The site on this target, an XRE family helix-turn-helix transcriptional regulator, posed a mixed chemical problem. Its helices and loops set charged and polar side chains beside small hydrophobic ones, so a binder had to cover the nonpolar surface without leaving buried polar groups short of partners.

Target sequence: MGMSLKVTCIDTITHNMKGGDKMHRIEMQQARKSLGKSQRVMSIELELSESYIRQIEYGVKEPGGKTMLKISKYLGVPAEILFKDLLS

The binder was an antibody Fv, with its heavy chain (HC) and light chain (LC) each numbered sequentially.

Starting design: VH: QVQLVQSGAEMKKPGSSVKVSCKASGGSVNRILIDWVRQAPGQGLEWMGGIDLSDGNTKYAEKFQGRLTITADRATNTAYMELSSLRFEDTAIYYCAREFPLGIGTYIIFYWGQGTLVTVSS VL: DIVMTQSPLSLPVTPGEPASISCRSNQSLLHSNGKNNLNWYLQRPGQSPQVLIYFASSRFPGVPDRFSGSGSGTDFTLKISRVEAEDVGVYYCMQNLEFPFTFGPGTKVDIK

The two are predicted to dock like this:
């Protein structure tokens, strides 16, 4: 693996979980789309890996509190909404 | 925590104007989107208009165009509504509400102010 | 303007029993992003409205799971699986697809 976003192992997991909505953080995805930002652009601006942003958005990774706050500030949406699977 | 705090109750005469404030705090402050919704006694909710504090862009329900002005002070994160030429039927509780972007062109009201009673009487 | 209707307008309930509220729009609320731009708000007596459900079926954080939303397009339902005394108030559906944003007339839920 270790290939670009299009063919990484994370992409494969994400595609396989496409029908498994229970892991997706839809609010994070929709807030990012409201800004017109790709996962790649968001990762560059937050100084995080694109794979990590994708994994967070698709529910594969649980970010720590500092990262949740960075994403919340970036997206303009309260963390408790973006991460309601973790904070509620 | 997201909070919206409104100015106090107003007693007004027909033909006058009222200005209600709504101060936003908490949540992300880099973009604040405020709507105004009113509720006449015993009645339902009626959206009046809104403002994006970041650029001052406003939207108004057609019913209120010409009488309603929505403004903002970005330094204090405060939105204002001013309703002119007041009538008895403008007696209502005026709420501000804060919406958040969740999708392209989609904004959702998640938080409401405490309401401001405006009574229009002779 | 998108017209929103609700039924019933008044709903007396017994605590512990289920409740169901219908909301209809005169045009589809399905956004091109695949989400329905339909929200549910509760206004308890003497209080401001509070959000319960967004995107037709997504619960706001802290809203009890006895509240569930369903429906798509023009027909939507809010269900309370077992009504509690604190659930008394007026329930409004609201569309946020197009300006002006519009609310249903409200459904008053009251303990009989």
């Amino acid at each position: 693996m270790g290939m670009s976003l299009k063919v990484t192992c994370i992409d494969t997991i994400t595609h396989n979980m496409k029908g498994g909505d229970k892991m997706h953080r839809i609010e994070m995805q929709q807030a990012r789309k409201s800004l017109g930002k790709s996962q790649r652009v968001m990762s560059i601006e937050l100084e995080l890996s694109e794979s990590y942003i994708r994994q967070i958005e698709y529910g594969v990774k649980e970010p720590g509190g500092k990262t949740m706050l960075k994403i919340s500030k970036y997206l303009g949406v309260p963390a408790e909404i973006l991460f309601k699977d973790l904070l509620s | 925590q997201v909070q919206l705090v409104q100015s106090g109750a107003e007693m007004k005469k027909p033909g006058s104007s009222v200005k209600v404030s709504c101060k936003a705090s908490g949540g992300s402050v880099n973009r604040i989107l405020i709507d105004w919704v009113r509720q006449a006694p015993g009645q339902g909710l009626e959206w009046m208009g809104g403002i994006d504090l970041s650029d001052g862009n406003t939207k108004y329900a057609e019913k209120f165009q010409g009488r309603l002005t929505i403004t903002a002070d970005r330094a204090t994160n405060t939105a204002y509504m001013e309703l002119s030429s007041l009538r008895f039927e403008d007696t209502a509780i005026y709420y501000c509400a804060r919406e958040f972007p969740l999708g392209i062109g989609t904004y959702i009201i998640f938080y409401w102010g405490q309401g401001t009673l405006v009574t229009v009487s002779s | 303007d998108i017209v929103m209707t609700q039924s019933p307008l008044s709903l007396p309930v017994t605590p512990g029993e289920p409740a169901s509220i219908s909301c209809r729009s005169n045009q589809s609320l399905l956004h091109s992003n695949g989400k329905n731009n339909l929200n549910w708000y509760l206004q308890r007596p003497g209080q401001s409205p509070q959000v319960l459900i967004y995107f037709a079926s997504s619960r706001f954080p802290g809203v009890p799971d006895r509240f569930s939303g369903s429906g798509s397009g023009t027909d939507f339902t809010l269900k309370i699986s077992r009504v509690e005394a604190e659930d008394v108030g007026v329930y409004y559906c609201m569309q946020n697809l197009e300006f002006p944003f519009t609310f249903g007339p409200g459904t008053k839920v009251d303990i009989k």

All structures and binding effects here were computed, not measured, and may be mistaken. Each variant was built on and compared with the template, the best design up to that point.

## Variant 1: CDR-H3

Consider HC L102W. Relative to the template, predicted affinity was sharply lowered. The leucine had rested against target E27 and A31, whereas the tryptophan variant had no reliable binding pose. The indole was probably too bulky for this spot on the helix.

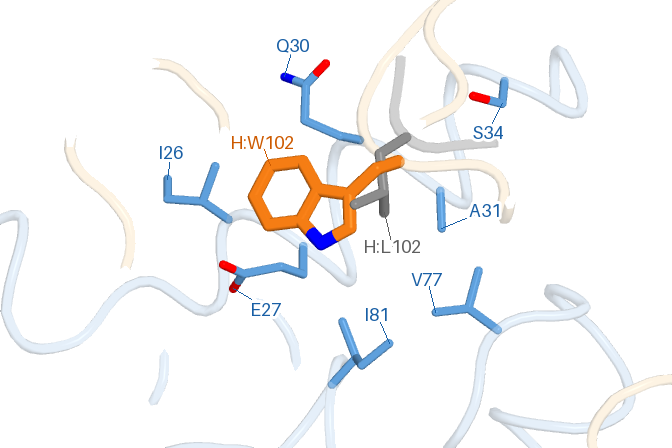
HC L102W is overlaid on the earlier pose near target E27 and A31, with the old side chain gray, the new one orange and target residues blue. Dashes in these pictures mark polar contacts in a single prediction; the description keeps to bonds found in a majority of the models.

## Variant 2: CDR-H1 and CDR-H3

The HC V29F/E99S variant was predicted to bind better and became the template. Unlike the valine, F29 reached target G76, V77 and P78, a loop suited to nonpolar contact. HC N30 also gained a backbone hydrogen bond with target K73. Position 99 made no steady contact before or after, but the credit could not be divided.

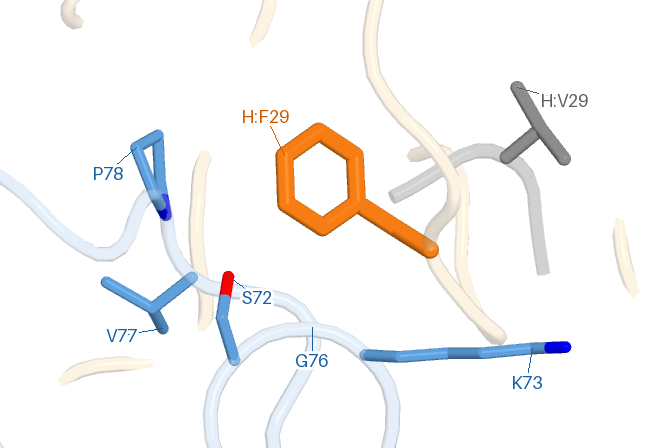
HC V29F is shown with target G76, V77 and P78.

## Variant 3: CDR-H1 and CDR-H3

Our model estimated that HC N30S/Y111P greatly diminished binding. N30 had hydrogen-bonded to the backbone of target K73, and Y111 had grazed target P78. No dependable pose remained. Serine may have been too short, or proline may have distorted the base of CDR-H3.

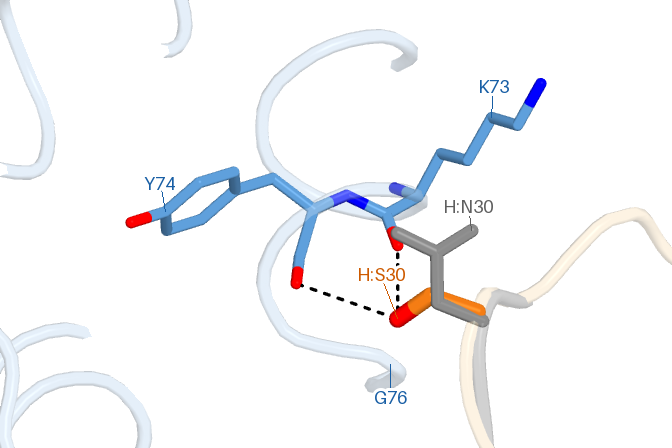
HC N30S is shown with target K73, Y74 and G76.

## Variant 4: CDR-H3

For HC G103P, predicted binding was far lower. The glycine backbone had hydrogen-bonded to target S34, and the variant could not be placed with confidence. Proline lacks an amide hydrogen and restricts backbone angles, either of which could have spoiled this close approach.

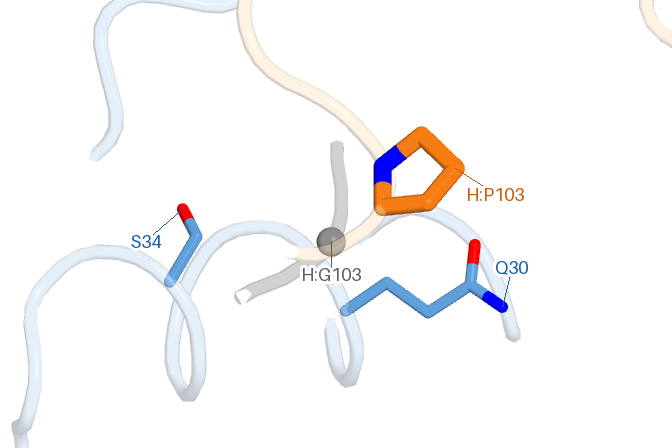
HC G103P is shown with target Q30 and S34.

## Variant 5: CDR-H1 and CDR-L2

Consider HC F29S/LC P61I. Predicted affinity was raised, and this became the template. S29 gave up the phenylalanine's loop contacts, and HC N30 lost part of its hold on target K73. LC P61 had touched target E80 and I81, while isoleucine reached E80, K84 and S88. Its gain plausibly outweighed those losses.

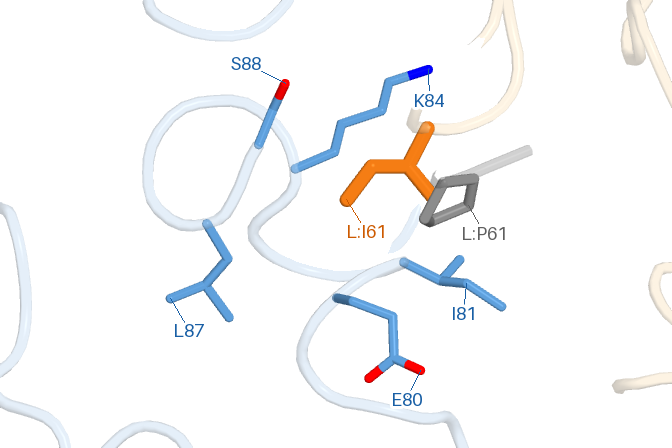
LC P61I is shown with target E80, I81, K84, L87 and S88.

## Variant 6: CDR-L2

The LC F60Y variant was expected to bind better and was carried forward as the template. The phenylalanine had lain against target I81, yet the tyrosine only brushed E80 and I81. Elsewhere, LC F55 gained contact with target Q30. A shift in seating may have helped, since the tyrosine's own contacts did not explain the improvement.

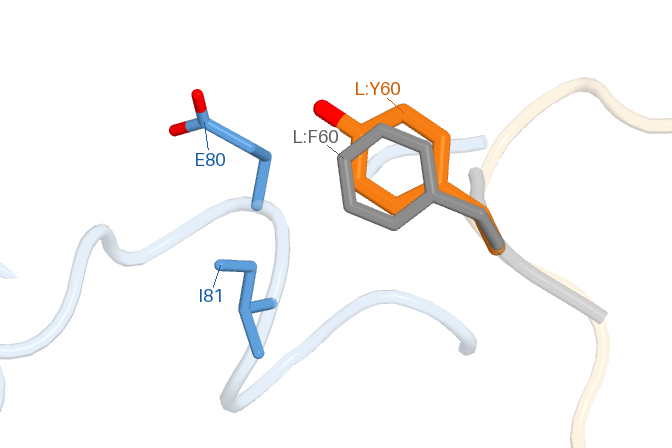
LC F60Y is shown with target E80 and I81.

## Variant 7: CDR-L2

Our model estimated that LC I61P diminished binding. In the template, isoleucine touched target E80, K84, L87 and S88, but proline kept only K84. LC F55 also lost target Q30. This lone reversion supported the value of isoleucine, which probably covered the leucine and the aliphatic stems of its charged neighbours.

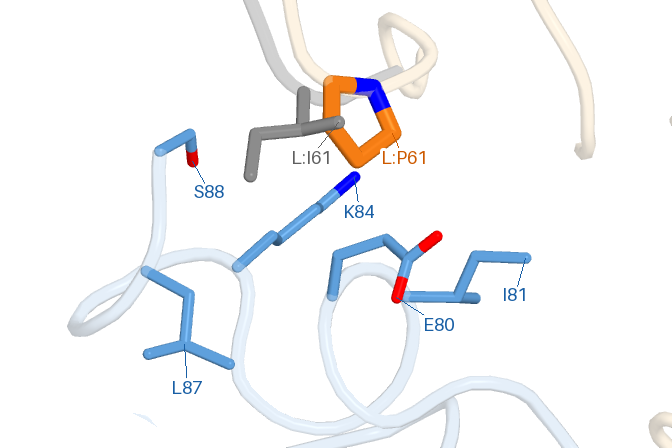
LC I61P is shown with target E80, K84, L87 and S88.

## Variant 8: CDR-H3 and CDR-L2

For HC G103H/LC I61L, computed binding was much lower, with no trustworthy pose. The glycine backbone had hydrogen-bonded to target Q30 and S34, probably leaving little room for histidine. Leucine preserved the hydrophobic character of position 61, but its own effect was not isolated.

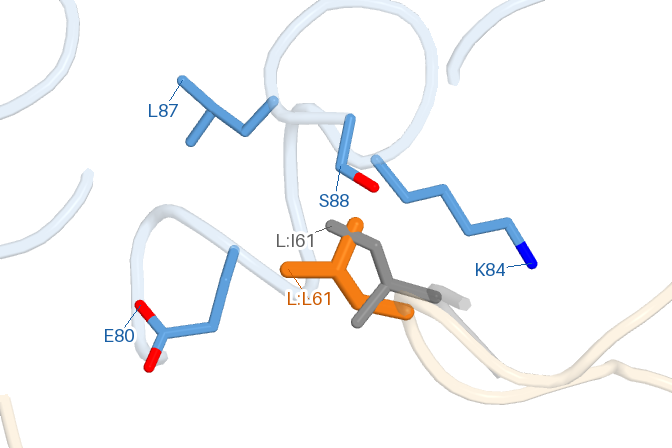
LC I61L is shown with target E80, K84, L87 and S88.

## Variant 9: CDR-H3

Consider HC F100L. Predicted affinity was steeply lowered. The ring had covered target V77 and P78, whereas leucine sat against P78 and I81. Although HC P101 picked up V77, HC G103 lost its hydrogen bond to target S34 and LC I61 lost target E80. Hydrophobicity alone seemed insufficient, and the flat ring may have helped position the loop.

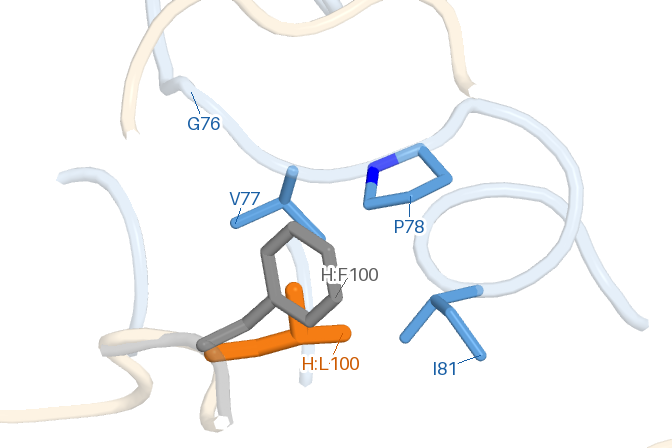
HC F100L is shown with target V77, P78 and I81.

## Variant 10: CDR-H3 and CDR-L1

The HC F100N/LC N33L variant was predicted to bind far worse and had no convincing pose. A polar amide replaced the ring on target V77 and P78, while leucine removed the group that had hydrogen-bonded to target Q30. Either mismatch could have been responsible.

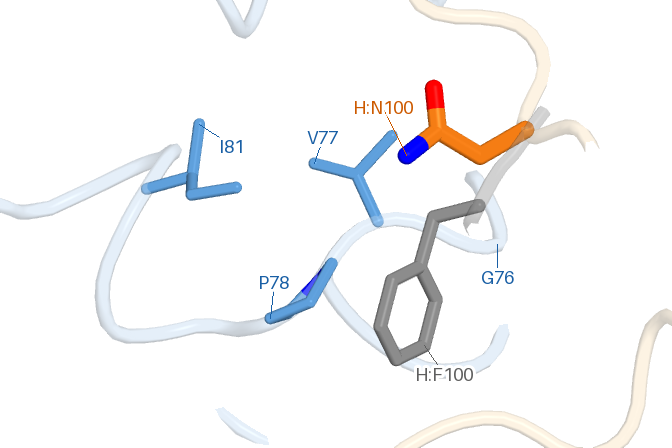
HC F100N is shown with target V77, P78 and I81.

## Variant 11: LC framework and CDR-L2

Our model estimated that LC Y54P/I61T severely diminished binding. Framework residue Y54 had hydrogen-bonded to target E27 and K84, which proline could not reproduce. Threonine offered less nonpolar surface to the patch around target L87. The pose became uncertain, and the two effects could not be separated.

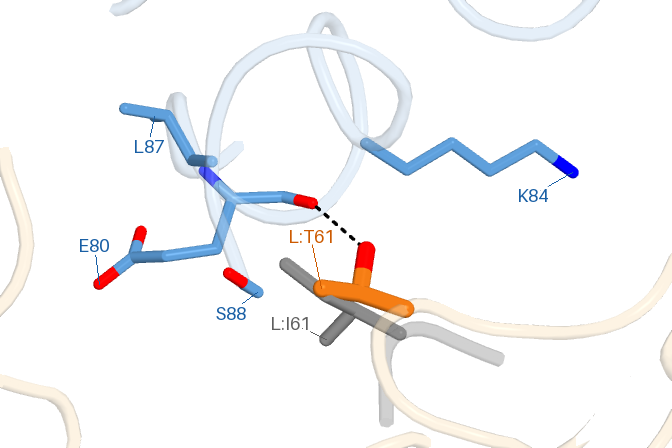
LC I61T is shown with target E80, K84, L87 and S88.

## Variant 12: CDR-H1

For HC S28R, predicted binding was about steady, and the template stayed. Serine had touched target G76, while arginine only skimmed L69 and K73. HC S29 took over G76 and hydrogen-bonded to its backbone, perhaps compensating.

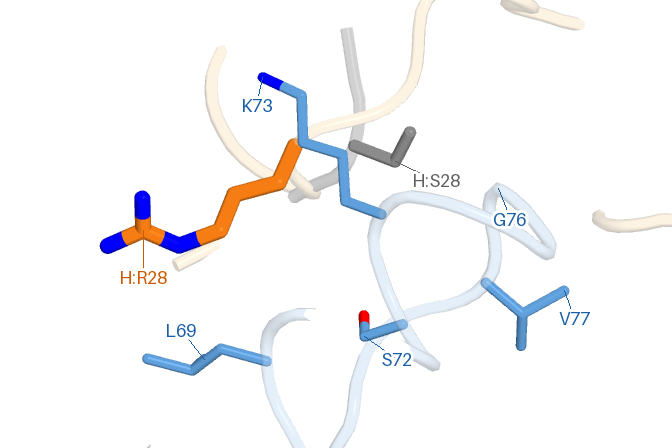
HC S28R is shown with target L69, K73 and G76.

## Variant 13: CDR-H1 and CDR-H3

Consider HC N30E/F100Y. Predicted affinity was neither clearly raised nor lowered, so the pair was not kept. E30 lost the hydrogen bond to the backbone of target K73 and formed no steady salt bridge. Y100 retained target V77 and P78, consistent with a preference for an aromatic ring there.

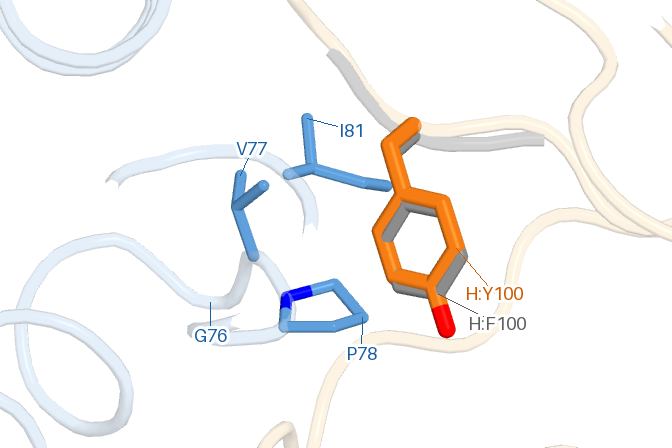
HC F100Y is shown with target V77, P78 and I81.

## Variant 14: CDR-H3 and CDR-L2

The HC G103L/LC I61N variant was computed to bind much worse, without a credible pose. Leucine added bulk where glycine had met target Q30 and S34, and asparagine made the contact near target L87 polar. Both were plausible causes.

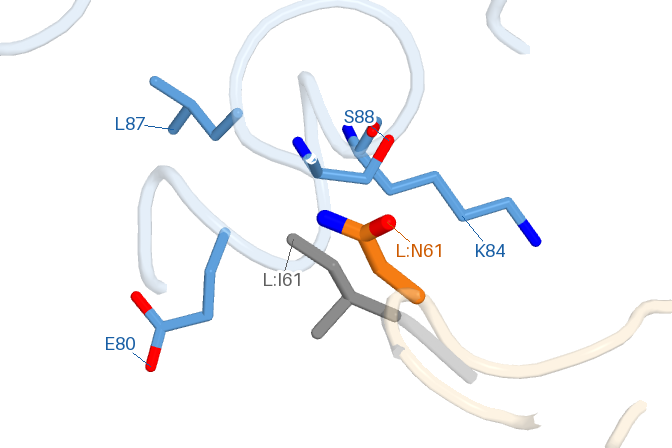
LC I61N is overlaid on the earlier pose near target E80, K84, L87 and S88.

## Variant 15: CDR-H1 and CDR-H3

Our model estimated that HC N30S/L102Y strongly diminished binding, leaving the pose unresolved. N30 had bonded to target K73, and L102 had fitted among target E27, A31 and V77. Given the tryptophan result, crowding by tyrosine was a reasonable suspect, although N30S was never tested alone.

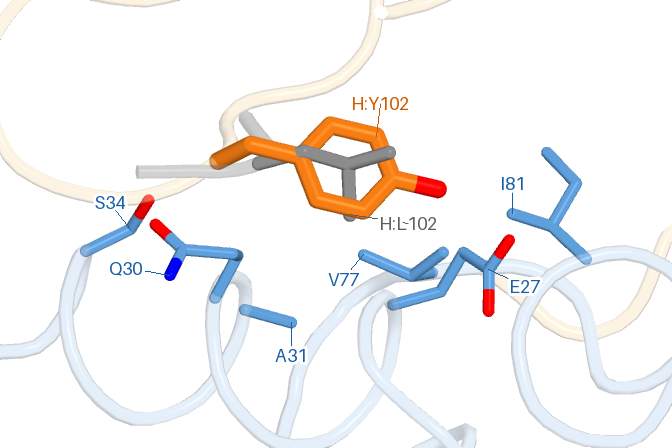
HC L102Y is overlaid on the earlier pose near target E27, A31 and V77.

## Variant 16: CDR-H3 and CDR-L2

For HC L102S/LC S58Y, expected binding was far lower, and no reliable pose emerged. Serine may have underfilled the leucine's place beside target A31 and V77. Alternatively, tyrosine may have crowded target I26, E27 and K84, which LC S58 had only grazed.

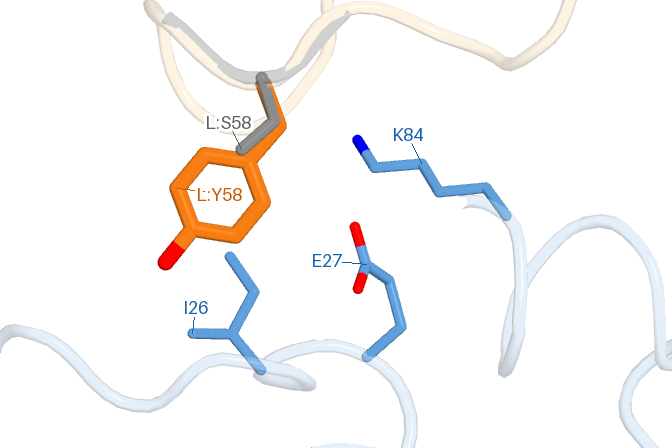
LC S58Y is overlaid on the earlier pose near target I26, E27 and K84.

## Variant 17: CDR-H2 and CDR-L2

Consider HC S54G/LC I61P. Predicted affinity was lowered. HC position 54 made no steady contact with either residue, while proline again kept only target K84. HC Y111 also lost a hydrogen bond to target E80. The resemblance to variant 7 pointed to the proline.

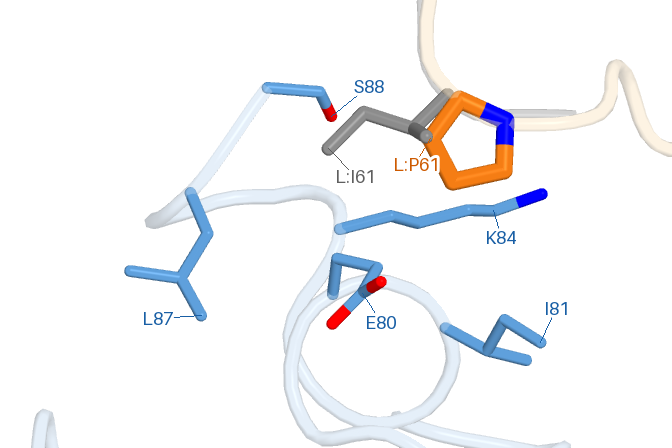
LC I61P is shown with target E80, K84, L87 and S88.

## Variant 18: CDR-H3 and CDR-L2

The HC I104V/LC S58T variant was predicted to bind worse. Valine, like isoleucine, lightly touched target K33 and S34. Threonine still brushed target E27 and K84 but no longer I26, and LC F55 lost target Q30. These small shifts did not clearly explain the decline.

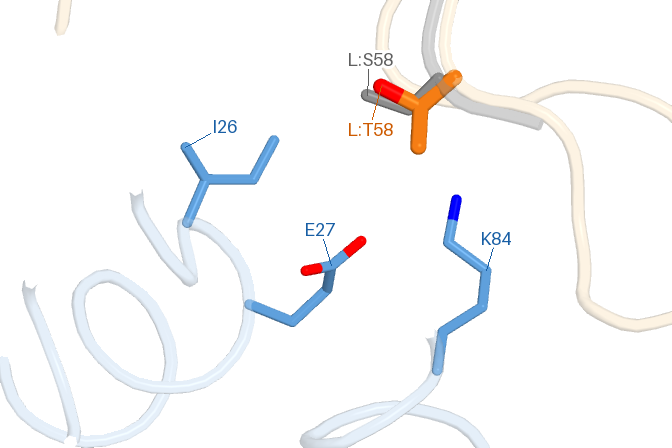
LC S58T is shown with target I26, E27 and K84.

## The resulting design

Variant 6 was the best overall, with a confidently modelled interface and far better predicted binding than the start. It differed from the start by HC V29S/E99S and LC F60Y/P61I.

Final design: VH: QVQLVQSGAEMKKPGSSVKVSCKASGGSSNRILIDWVRQAPGQGLEWMGGIDLSDGNTKYAEKFQGRLTITADRATNTAYMELSSLRFEDTAIYYCARSFPLGIGTYIIFYWGQGTLVTVSS VL: DIVMTQSPLSLPVTPGEPASISCRSNQSLLHSNGKNNLNWYLQRPGQSPQVLIYFASSRYIGVPDRFSGSGSGTDFTLKISRVEAEDVGVYYCMQNLEFPFTFGPGTKVDIK

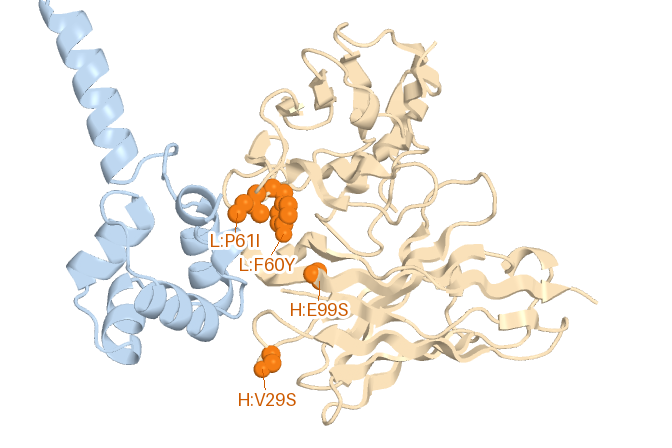
The final complex shows the target in pale blue, the binder in pale orange and the changed side chains as orange spheres.

The predictions favored a closely fitted CDR-H3: an aromatic ring at HC 100 over target V77 and P78, leucine at HC 102 among target E27, A31 and V77, and glycine at HC 103, hydrogen-bonding to target Q30 and S34. HC F110 covered target I81.

On the light chain, they favored isoleucine at 61, spanning target E80, K84, L87 and S88, and tyrosine at 60. LC N33 and Y54 supplied hydrogen bonds to target Q30 and to E27 and K84, respectively, though neither was changed alone. CDR-H1 appeared more forgiving.

The clearest changes to avoid, by these predictions, were leucine at HC 100, tryptophan at HC 102, proline at HC 103 and proline at LC 61. Every other replacement at HC 102 or 103 also fared badly, though always alongside a second change.